Researcher: The target is a bacterial DUF1858 domain-containing protein, and the design is a 91-residue minibinder.

Target: MNLKNDLGSQAIQDVLTSYPEIGEILQRYDIGCVTCKVGICLLKDVVSIHGLSKEDEAGIEAEINDYLTSKAA

Starting design: SKKIRVIIEFEDGDPYARIDEEEFEQFSEREQRIIRNLIEMIKNYPEEFLKEKLKPPQEIVFKLRGGRYVIVHLYVDEDGNVILEIEFEPN

Computed backbone of the complex, before any changes:
Amino acid sequence: MNLKNDLGSQAIQDVLTSYPEIGEILQRYDIGCVTCKVGICLLKDVVSIHGLSKEDEAGIEAEINDYLTSKAA
Amino acid sequence: SKKIRVIIEFEDGDPYARIDEEEFEQFSEREQRIIRNLIEMIKNYPEEFLKEKLKPPQEIVFKLRGGRYVIVHLYVDEDGNVILEIEFEPN
């Protein structure tokens, strides 16, 4: 997964705090109920551990990157 | 529920995962993908970081499409290995 601003390597809690819309994107793919207290759950890891198809992962990547592009503009 | 145990051993700081291949083969393609991705997630962290963060034992809980939960218990055993106990709950 290749996300703008190196977001894939950021802790999920920090990402959702800074970009709540990304949480909504994830929820559309049924990624929204992750309890991870150890601080090792990066955004890319949260996505990958759900075992989604490559099509779904590519869809998530595209939606997040499109959102980030719109925010920069 | 289906359960599987993964043992991540360190040799000169390099992580090596051990899994009962016969048990692993009984999981579905998606379940096998989830197990592999959990292993890779853990292997991407330094040994020292994991030994600090996984004492005391930790838990990751997440929900799959269709409402099924995956529960991962993570801890460091007395030999310094990282243990993942992965449970797939029935729907």

How does it sit?

Modeller: All the structures and binding outcomes here are computed, not measured. The binder's second helix lies against target Asp45 and Ser48 through Gly51. Its third strand pairs with the backbone of target Thr35 and sets Phe62 against target Val34, Ile49 and His50. On the flanks, binder Tyr45 and Phe49 meet target Ile40, and binder Arg65 forms salt bridges with target Asp30 and Asp56.

Researcher: Take Val61→Ile with Lys63→Glu. Val61 makes that backbone pairing, and Lys63 grazes target Asp30, Cys33 and His50. Which binds more strongly, candidate or starting design?

Modeller: The candidate is predicted to, and becomes the parent, the design that new mutations build on. Both positions keep their contacts, while binder Leu64 slips off target His50, so the contacts don't explain the gain.

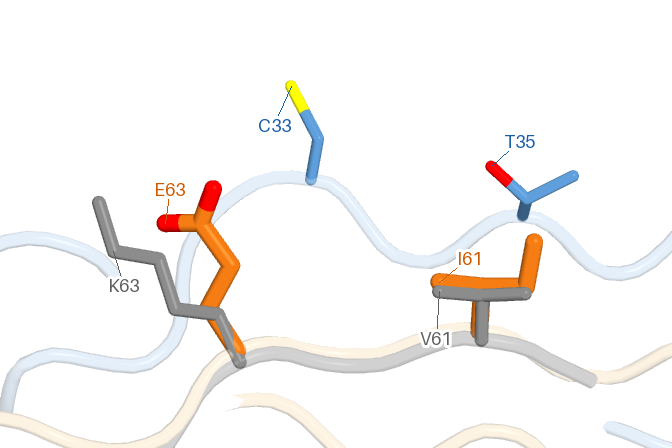
Val61→Ile and Lys63→Glu by target Cys33 and Thr35, with old side chains gray, new ones orange and target residues blue. Dashes in these pictures mark polar contacts in a single prediction; the text goes by what most predictions agree on, which may be fewer bonds.

Researcher: Would ordering Ile34→Val, Tyr45→Arg and Arg65→Lys give me a better binder? Ile34 rests on target Ile49 and His50, Tyr45 packs against target Ile40 and hydrogen-bonds to its backbone, and Arg65 now only brushes target Asp30.

Modeller: Yes, a better predicted binder, and all three carry forward. Arg45 bonds to the backbones of both target Gly39 and Ile40, Lys65 settles against target Asp30, and binder Leu64 regains target His50, though Val34 makes only light contact. Arginine's reach and multiple hydrogen-bond donors may suit that target loop, but its share isn't isolated.

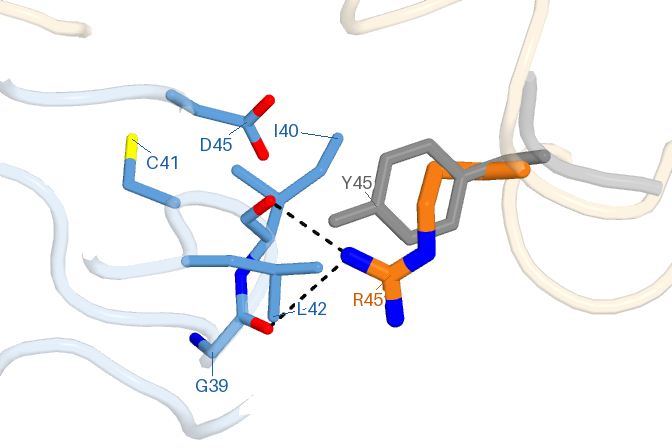
Tyr45→Arg near target Gly39, Ile40 and Leu42.

Researcher: Do Glu29→Pro, Phe49→Glu and Gln58→His push affinity up or down? Glu29 has no steady target contact, Phe49 leans on target Ile40, and Gln58 on target Val38.

Modeller: Down, in the prediction, so the parent stays. His58 keeps target Val38, but Glu49 hardly reaches Ile40, and binder Arg45 loses its bond to target Gly39. A carboxylate is probably poor cover for a hydrophobic side chain.

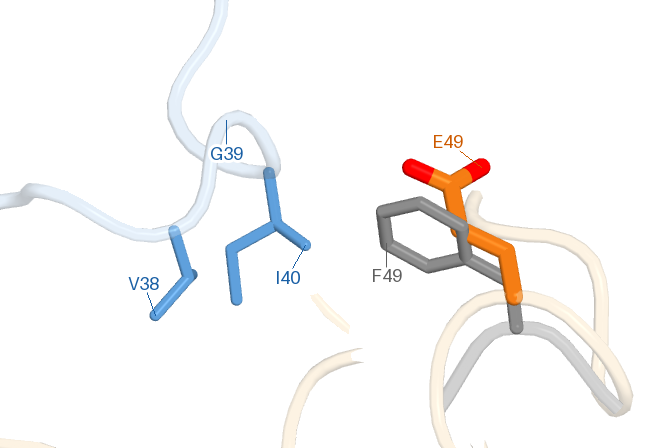
Phe49→Glu beside target Val38, Gly39 and Ile40.

Researcher: What's the verdict on Glu11→Arg, Leu38→Ile and Glu48→Ser? Only Leu38 holds a steady contact, with target Ile49.

Modeller: Favorable: stronger predicted binding, making this the parent. Ile38 keeps that contact, while Arg11 and Ser48 stay off the target. Binder Met41 gains target Ile49, and binder Gln58 gains target Ile40. The branched isoleucine may help its neighbors fit, though removing two negative charges could also matter.

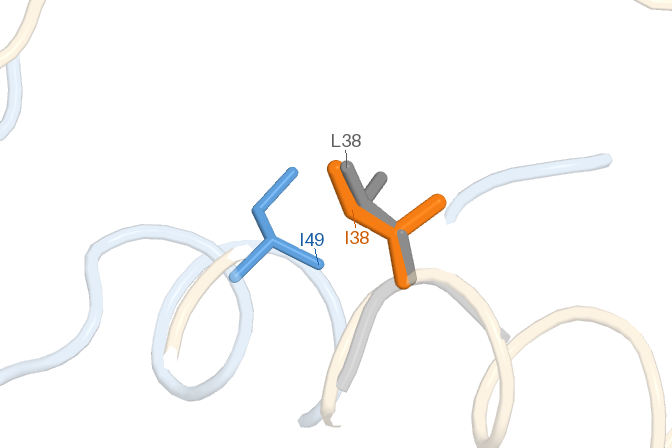
Leu38→Ile against target Ile49.

Researcher: Do Lys43→Met and Leu74→Ile weaken binding? Neither residue consistently touches the target.

Modeller: Yes, the candidate is predicted weaker and is dropped. The replacements make no lasting contact either, but binder Lys53 leaves target Val38. Any effect is presumably indirect.

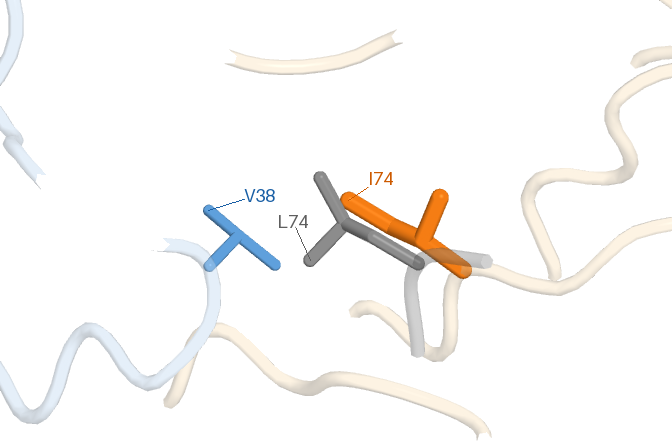
Leu74→Ile, with target Val38.

Researcher: Rank Ile38→Met plus Phe62→Asp against the parent. Ile38 touches target Ile49, and Phe62 nestles among target Val34, Ile49 and His50.

Modeller: The parent is predicted to bind far more strongly. The candidate has no reliable modelled placement, so I can't describe its contacts. Putting a charge into the ring's largely hydrophobic site is the likely problem, although Met38 may contribute.

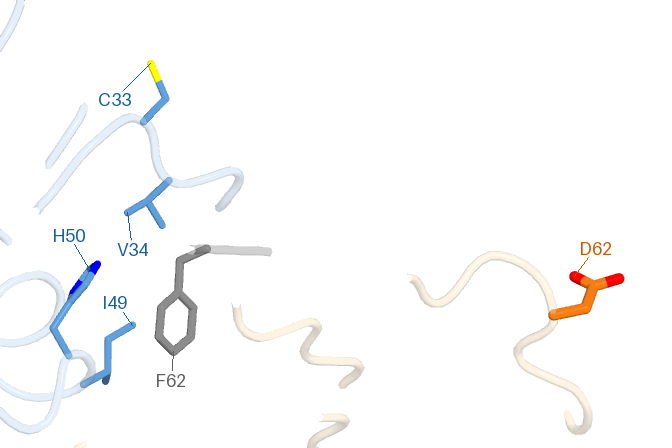
Phe62→Asp, laid onto the parent's pose, near target Val34, Ile49 and His50.

Researcher: Would Phe49→Glu, Lys51→Leu and Gln58→His be worth ordering? Phe49 covers target Ile40, Gln58 spans target Val38 and Ile40, and Lys51 has no steady partner.

Modeller: No, expect a much worse binder. Glu49 only skims Ile40, His58 retains just Val38, and Leu51 adds no contact. Binder Arg45 also loses both backbone bonds, suggesting that packing and hydrogen bonding on this target loop depend on each other.

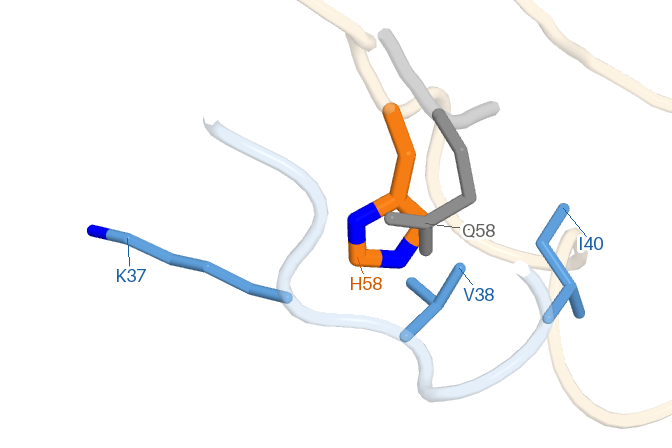
Gln58→His beside target Lys37, Val38 and Ile40.

Researcher: Which way does affinity go with Asp14→Glu, Arg45→His and Phe49→Asp? Asp14 is off the interface, Arg45 bonds to target Gly39 and Ile40, and Phe49 rests on Ile40.

Modeller: Down, as modelled. His45 packs against Ile40 and keeps that backbone bond but misses Gly39, while Asp49 and Glu14 have no stable contact. The shorter side chains at 45 and 49 probably hold the loop less well.

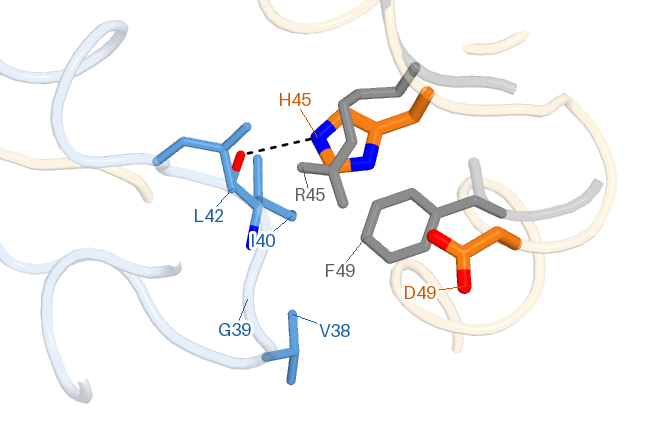
Arg45→His and Phe49→Asp by target Val38, Gly39 and Ile40.

Researcher: Your verdict on Leu54→Phe, Glu59→Tyr and Leu64→Asn? Leu54 brushes target Ile40, Glu59 brushes target Thr35 and Cys36, and Leu64 lies on target His50.

Modeller: Unfavorable: weaker predicted binding. Phe54 gains packing with target Val38 and Ile40, and Tyr59 grazes Thr35. But Asn64 trades His50 for target Asp30, which binder Lys65 loses. Those losses may outweigh the added packing.

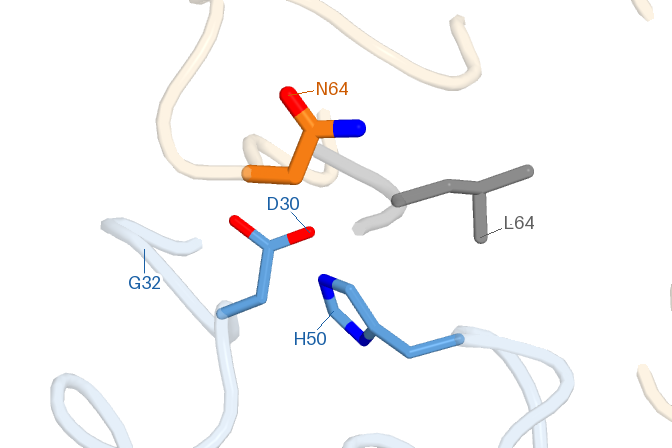
Leu64→Asn, with the parent laid onto the new pose, near target Asp30, Gly32 and His50.

Researcher: Is the binder weaker with Arg18→Val, Phe49→Glu and Gln58→His? Arg18 has no regular target contact, while Phe49 meets target Ile40 and Gln58 meets target Val38 and Ile40.

Modeller: Yes, far weaker by prediction. Val18 stays clear, Glu49 and His58 give up close packing on Ile40, and binder Arg45 again loses both bonds. The pattern recurs with different third mutations, implicating the pair without separating them.

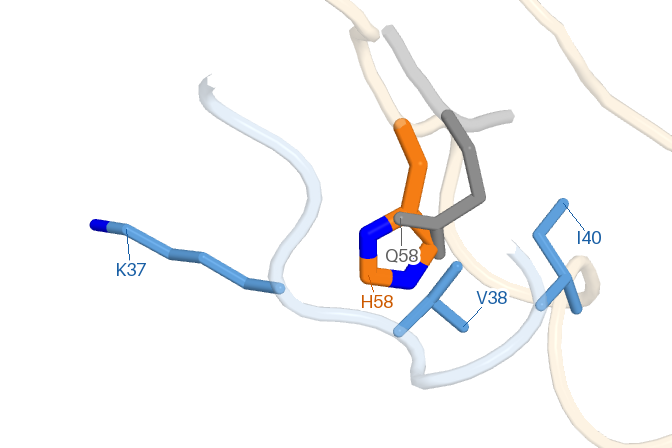
Gln58→His near target Lys37, Val38 and Ile40.

Researcher: How do Ile38→Val, Arg45→Glu and Lys65→Met rank against the parent? The present residues engage target Ile49, the target's Gly39–Ile40 backbone and target Asp30, respectively.

Modeller: The parent wins by a wide predicted margin. Val38 and Met65 keep their partners, but Glu45 merely rests on Ile40. Glutamate cannot donate hydrogen bonds to backbone carbonyls, and methionine offers Asp30 no positive charge; either could cost binding.

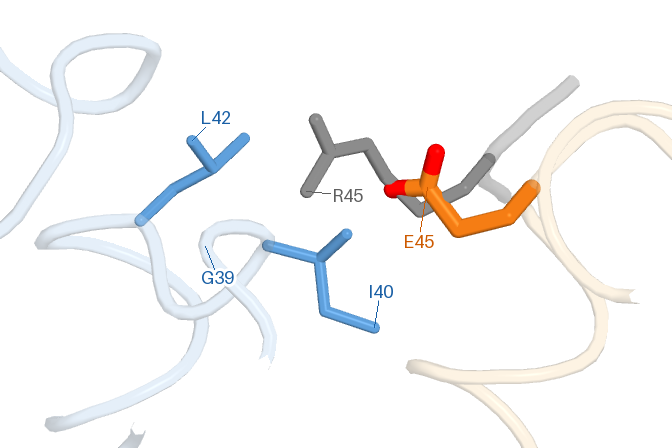
Arg45→Glu beside target Gly39, Ile40 and Leu42.

Researcher: Would ordering Gln26→Arg, Arg68→Val and Pro90→His get me something better? None steadily contacts the target.

Modeller: No, the predictions show an about equivalent binder, so the parent stays. The new residues remain off the interface. Binder Arg30 loses its bond to target His50 with little apparent cost.

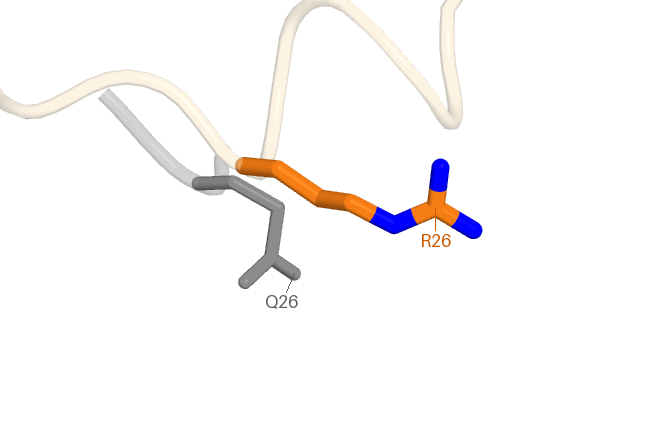
Gln26→Arg, with no target residue close enough to draw.

Researcher: Up or down for Ile38→Phe and Phe49→Ile? They currently touch target Ile49 and Ile40, respectively.

Modeller: Sharply down, in the prediction. Phe38 still meets its partner, but binder Ile49 doesn't reach target Ile40, and binder Arg45 loses its bond to target Gly39. Hydrophobicity alone seems insufficient at 49, though the bulkier ring at 38 may also shift the fit.

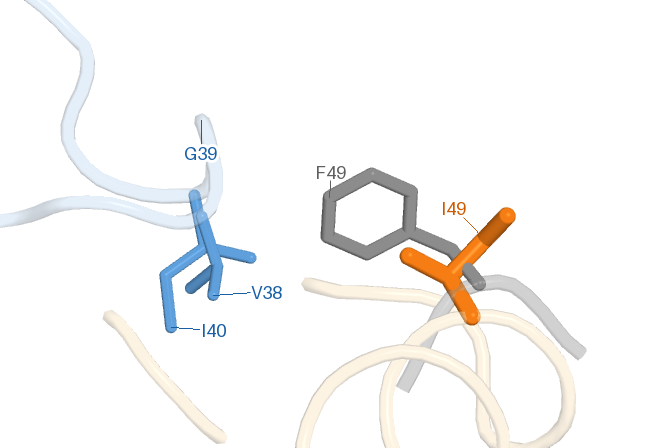
Phe49→Ile by target Val38, Gly39 and Ile40.

Researcher: What's the verdict on Arg33→His, Asn37→Thr and Ile61→Tyr? The current residues each pack against and hydrogen-bond to a target residue: Gly51, Ser48 and Thr35, in that order.

Modeller: Strongly unfavorable for predicted binding. His33 bonds to the Ser48 backbone instead of Gly51, Thr37 packs without a hydrogen bond, and Tyr61 keeps only the backbone pairing. Binder Arg45 also loses its bond to target Ile40, so the helix may sit differently.

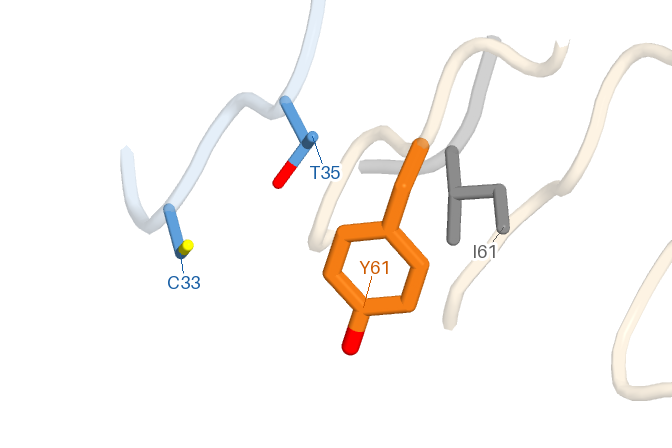
Ile61→Tyr beside target Cys33 and Thr35.

Researcher: Do Arg45→His and Phe49→Glu make a weaker binder? Arg45 holds the backbone of target Gly39 and Ile40, and Phe49 covers Ile40.

Modeller: Yes, weaker as computed. His45 again holds only Ile40, and Glu49 scarcely touches it. Binder Lys53 gains a bond to the target's Val38 backbone, apparently too little to compensate.

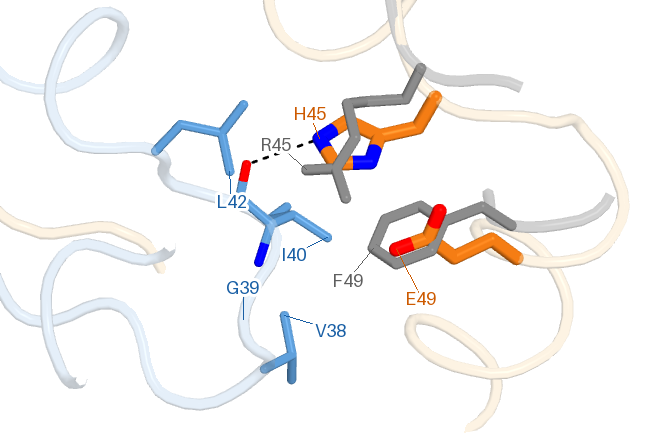
Arg45→His and Phe49→Glu near target Val38, Gly39 and Ile40.

Researcher: Which is stronger, the parent or Glu59→Gln, Glu63→Tyr and Lys65→Tyr? Glu59 skims target Thr35 and Cys36, Glu63 bonds through its backbone to target His50, and Lys65 meets target Asp30.

Modeller: The parent, by a large predicted margin. Tyr63 keeps the bond and adds packing on target Gly32 and Cys33, but Tyr65 hardly contacts Asp30, and Gln59 just brushes Thr35. Binder Ile61 and Gln58 lose packing too, so the rings may disturb the strand's seating.

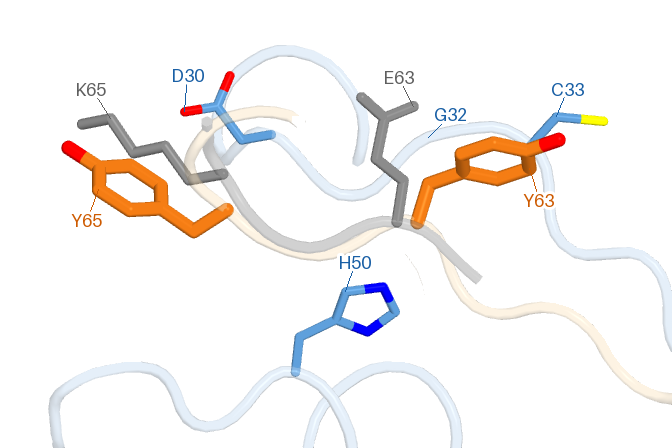
Glu63→Tyr and Lys65→Tyr by target Asp30, Gly32, Cys33 and His50.

Researcher: Should I order Met41→Arg, Ile61→Gly and Lys65→Glu? Met41 sits against target Cys41, Asp45 and Ile49, Ile61 pairs with target Thr35, and Lys65 touches target Asp30.

Modeller: No, it's predicted to be far worse, with no trustworthy pose to read contacts from. Arginine could bring charge into a partly hydrophobic site, glycine could loosen the strand, and glutamate could repel Asp30. I can't apportion the loss.

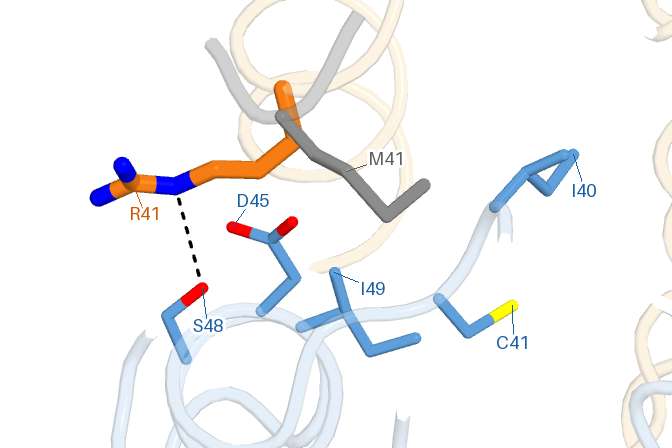
Met41→Arg near target Cys41, Asp45 and Ile49.

Researcher: Do Arg30→Tyr, Ile42→Leu and Phe49→Asn raise or lower affinity? Arg30 bonds to the target's His50 backbone, Ile42 grazes target Ile40, and Phe49 packs against it.

Modeller: They lower predicted affinity greatly. Tyr30 and Leu42 preserve those contacts, but Asn49 has no steady partner, and binder Gln58 also leaves Ile40. Losing the ring is again a plausible cause.

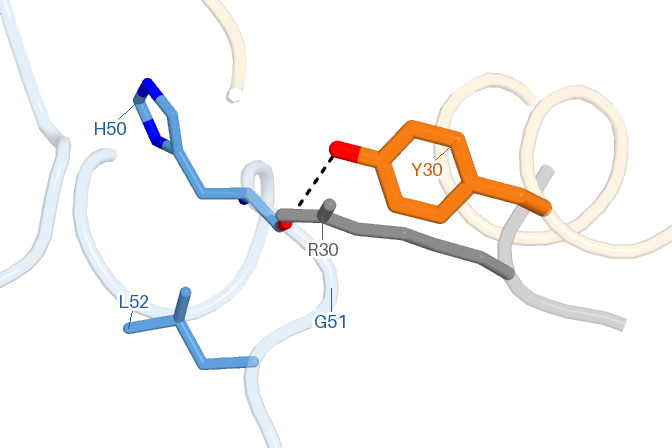
Arg30→Tyr beside target His50, Gly51 and Leu52.

Researcher: So which design is best overall?

Modeller: The current parent, carrying Glu11→Arg, Ile34→Val, Leu38→Ile, Tyr45→Arg, Glu48→Ser, Val61→Ile, Lys63→Glu and Arg65→Lys. It is predicted to bind far better than the start, with a confidently modelled interface.

Final design: SKKIRVIIEFRDGDPYARIDEEEFEQFSEREQRVIRNIIEMIKNRPESFLKEKLKPPQEIIFELKGGRYVIVHLYVDEDGNVILEIEFEPN

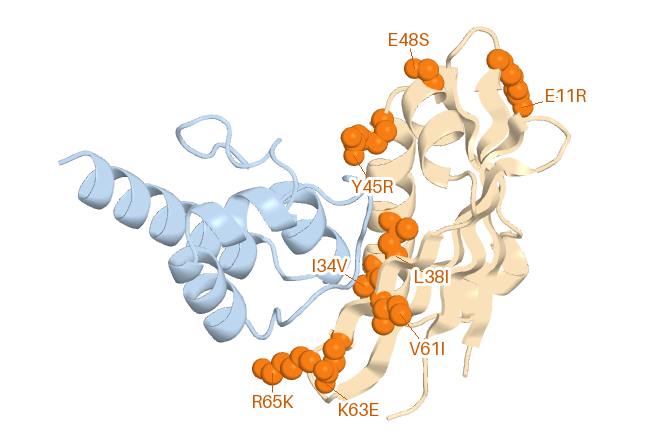
The final complex, target pale blue and binder pale orange, with side chains that differ from the start as orange spheres.

Researcher: What does this target want from a binder?

Modeller: The predictions favor a hydrophobic center, with binder Ile38, Met41 and Phe62 around target Ile49, Ile60 on target Cys36 and Cys41, and Leu64 on target His50. Binder Ile61 pairs with target Thr35. For the target's Val38–Ile40 loop, they favor binder Phe49 and Gln58 for packing, and a long hydrogen-bond donor, Arg45, for the backbone. Binder Arg33 and Asn37 bond to the backbone of target Gly51 and Ser48, and a positive Lys65 suits target Asp30.

Mutations came in groups, so individual preferences remain inferences. Still, the predictions argue against charge at binder positions 41 and 62, acids at 45 and 65, and smaller or polar replacements for Phe49. They also disfavor aromatic additions along the pairing strand, where new contacts came with the loss of existing ones.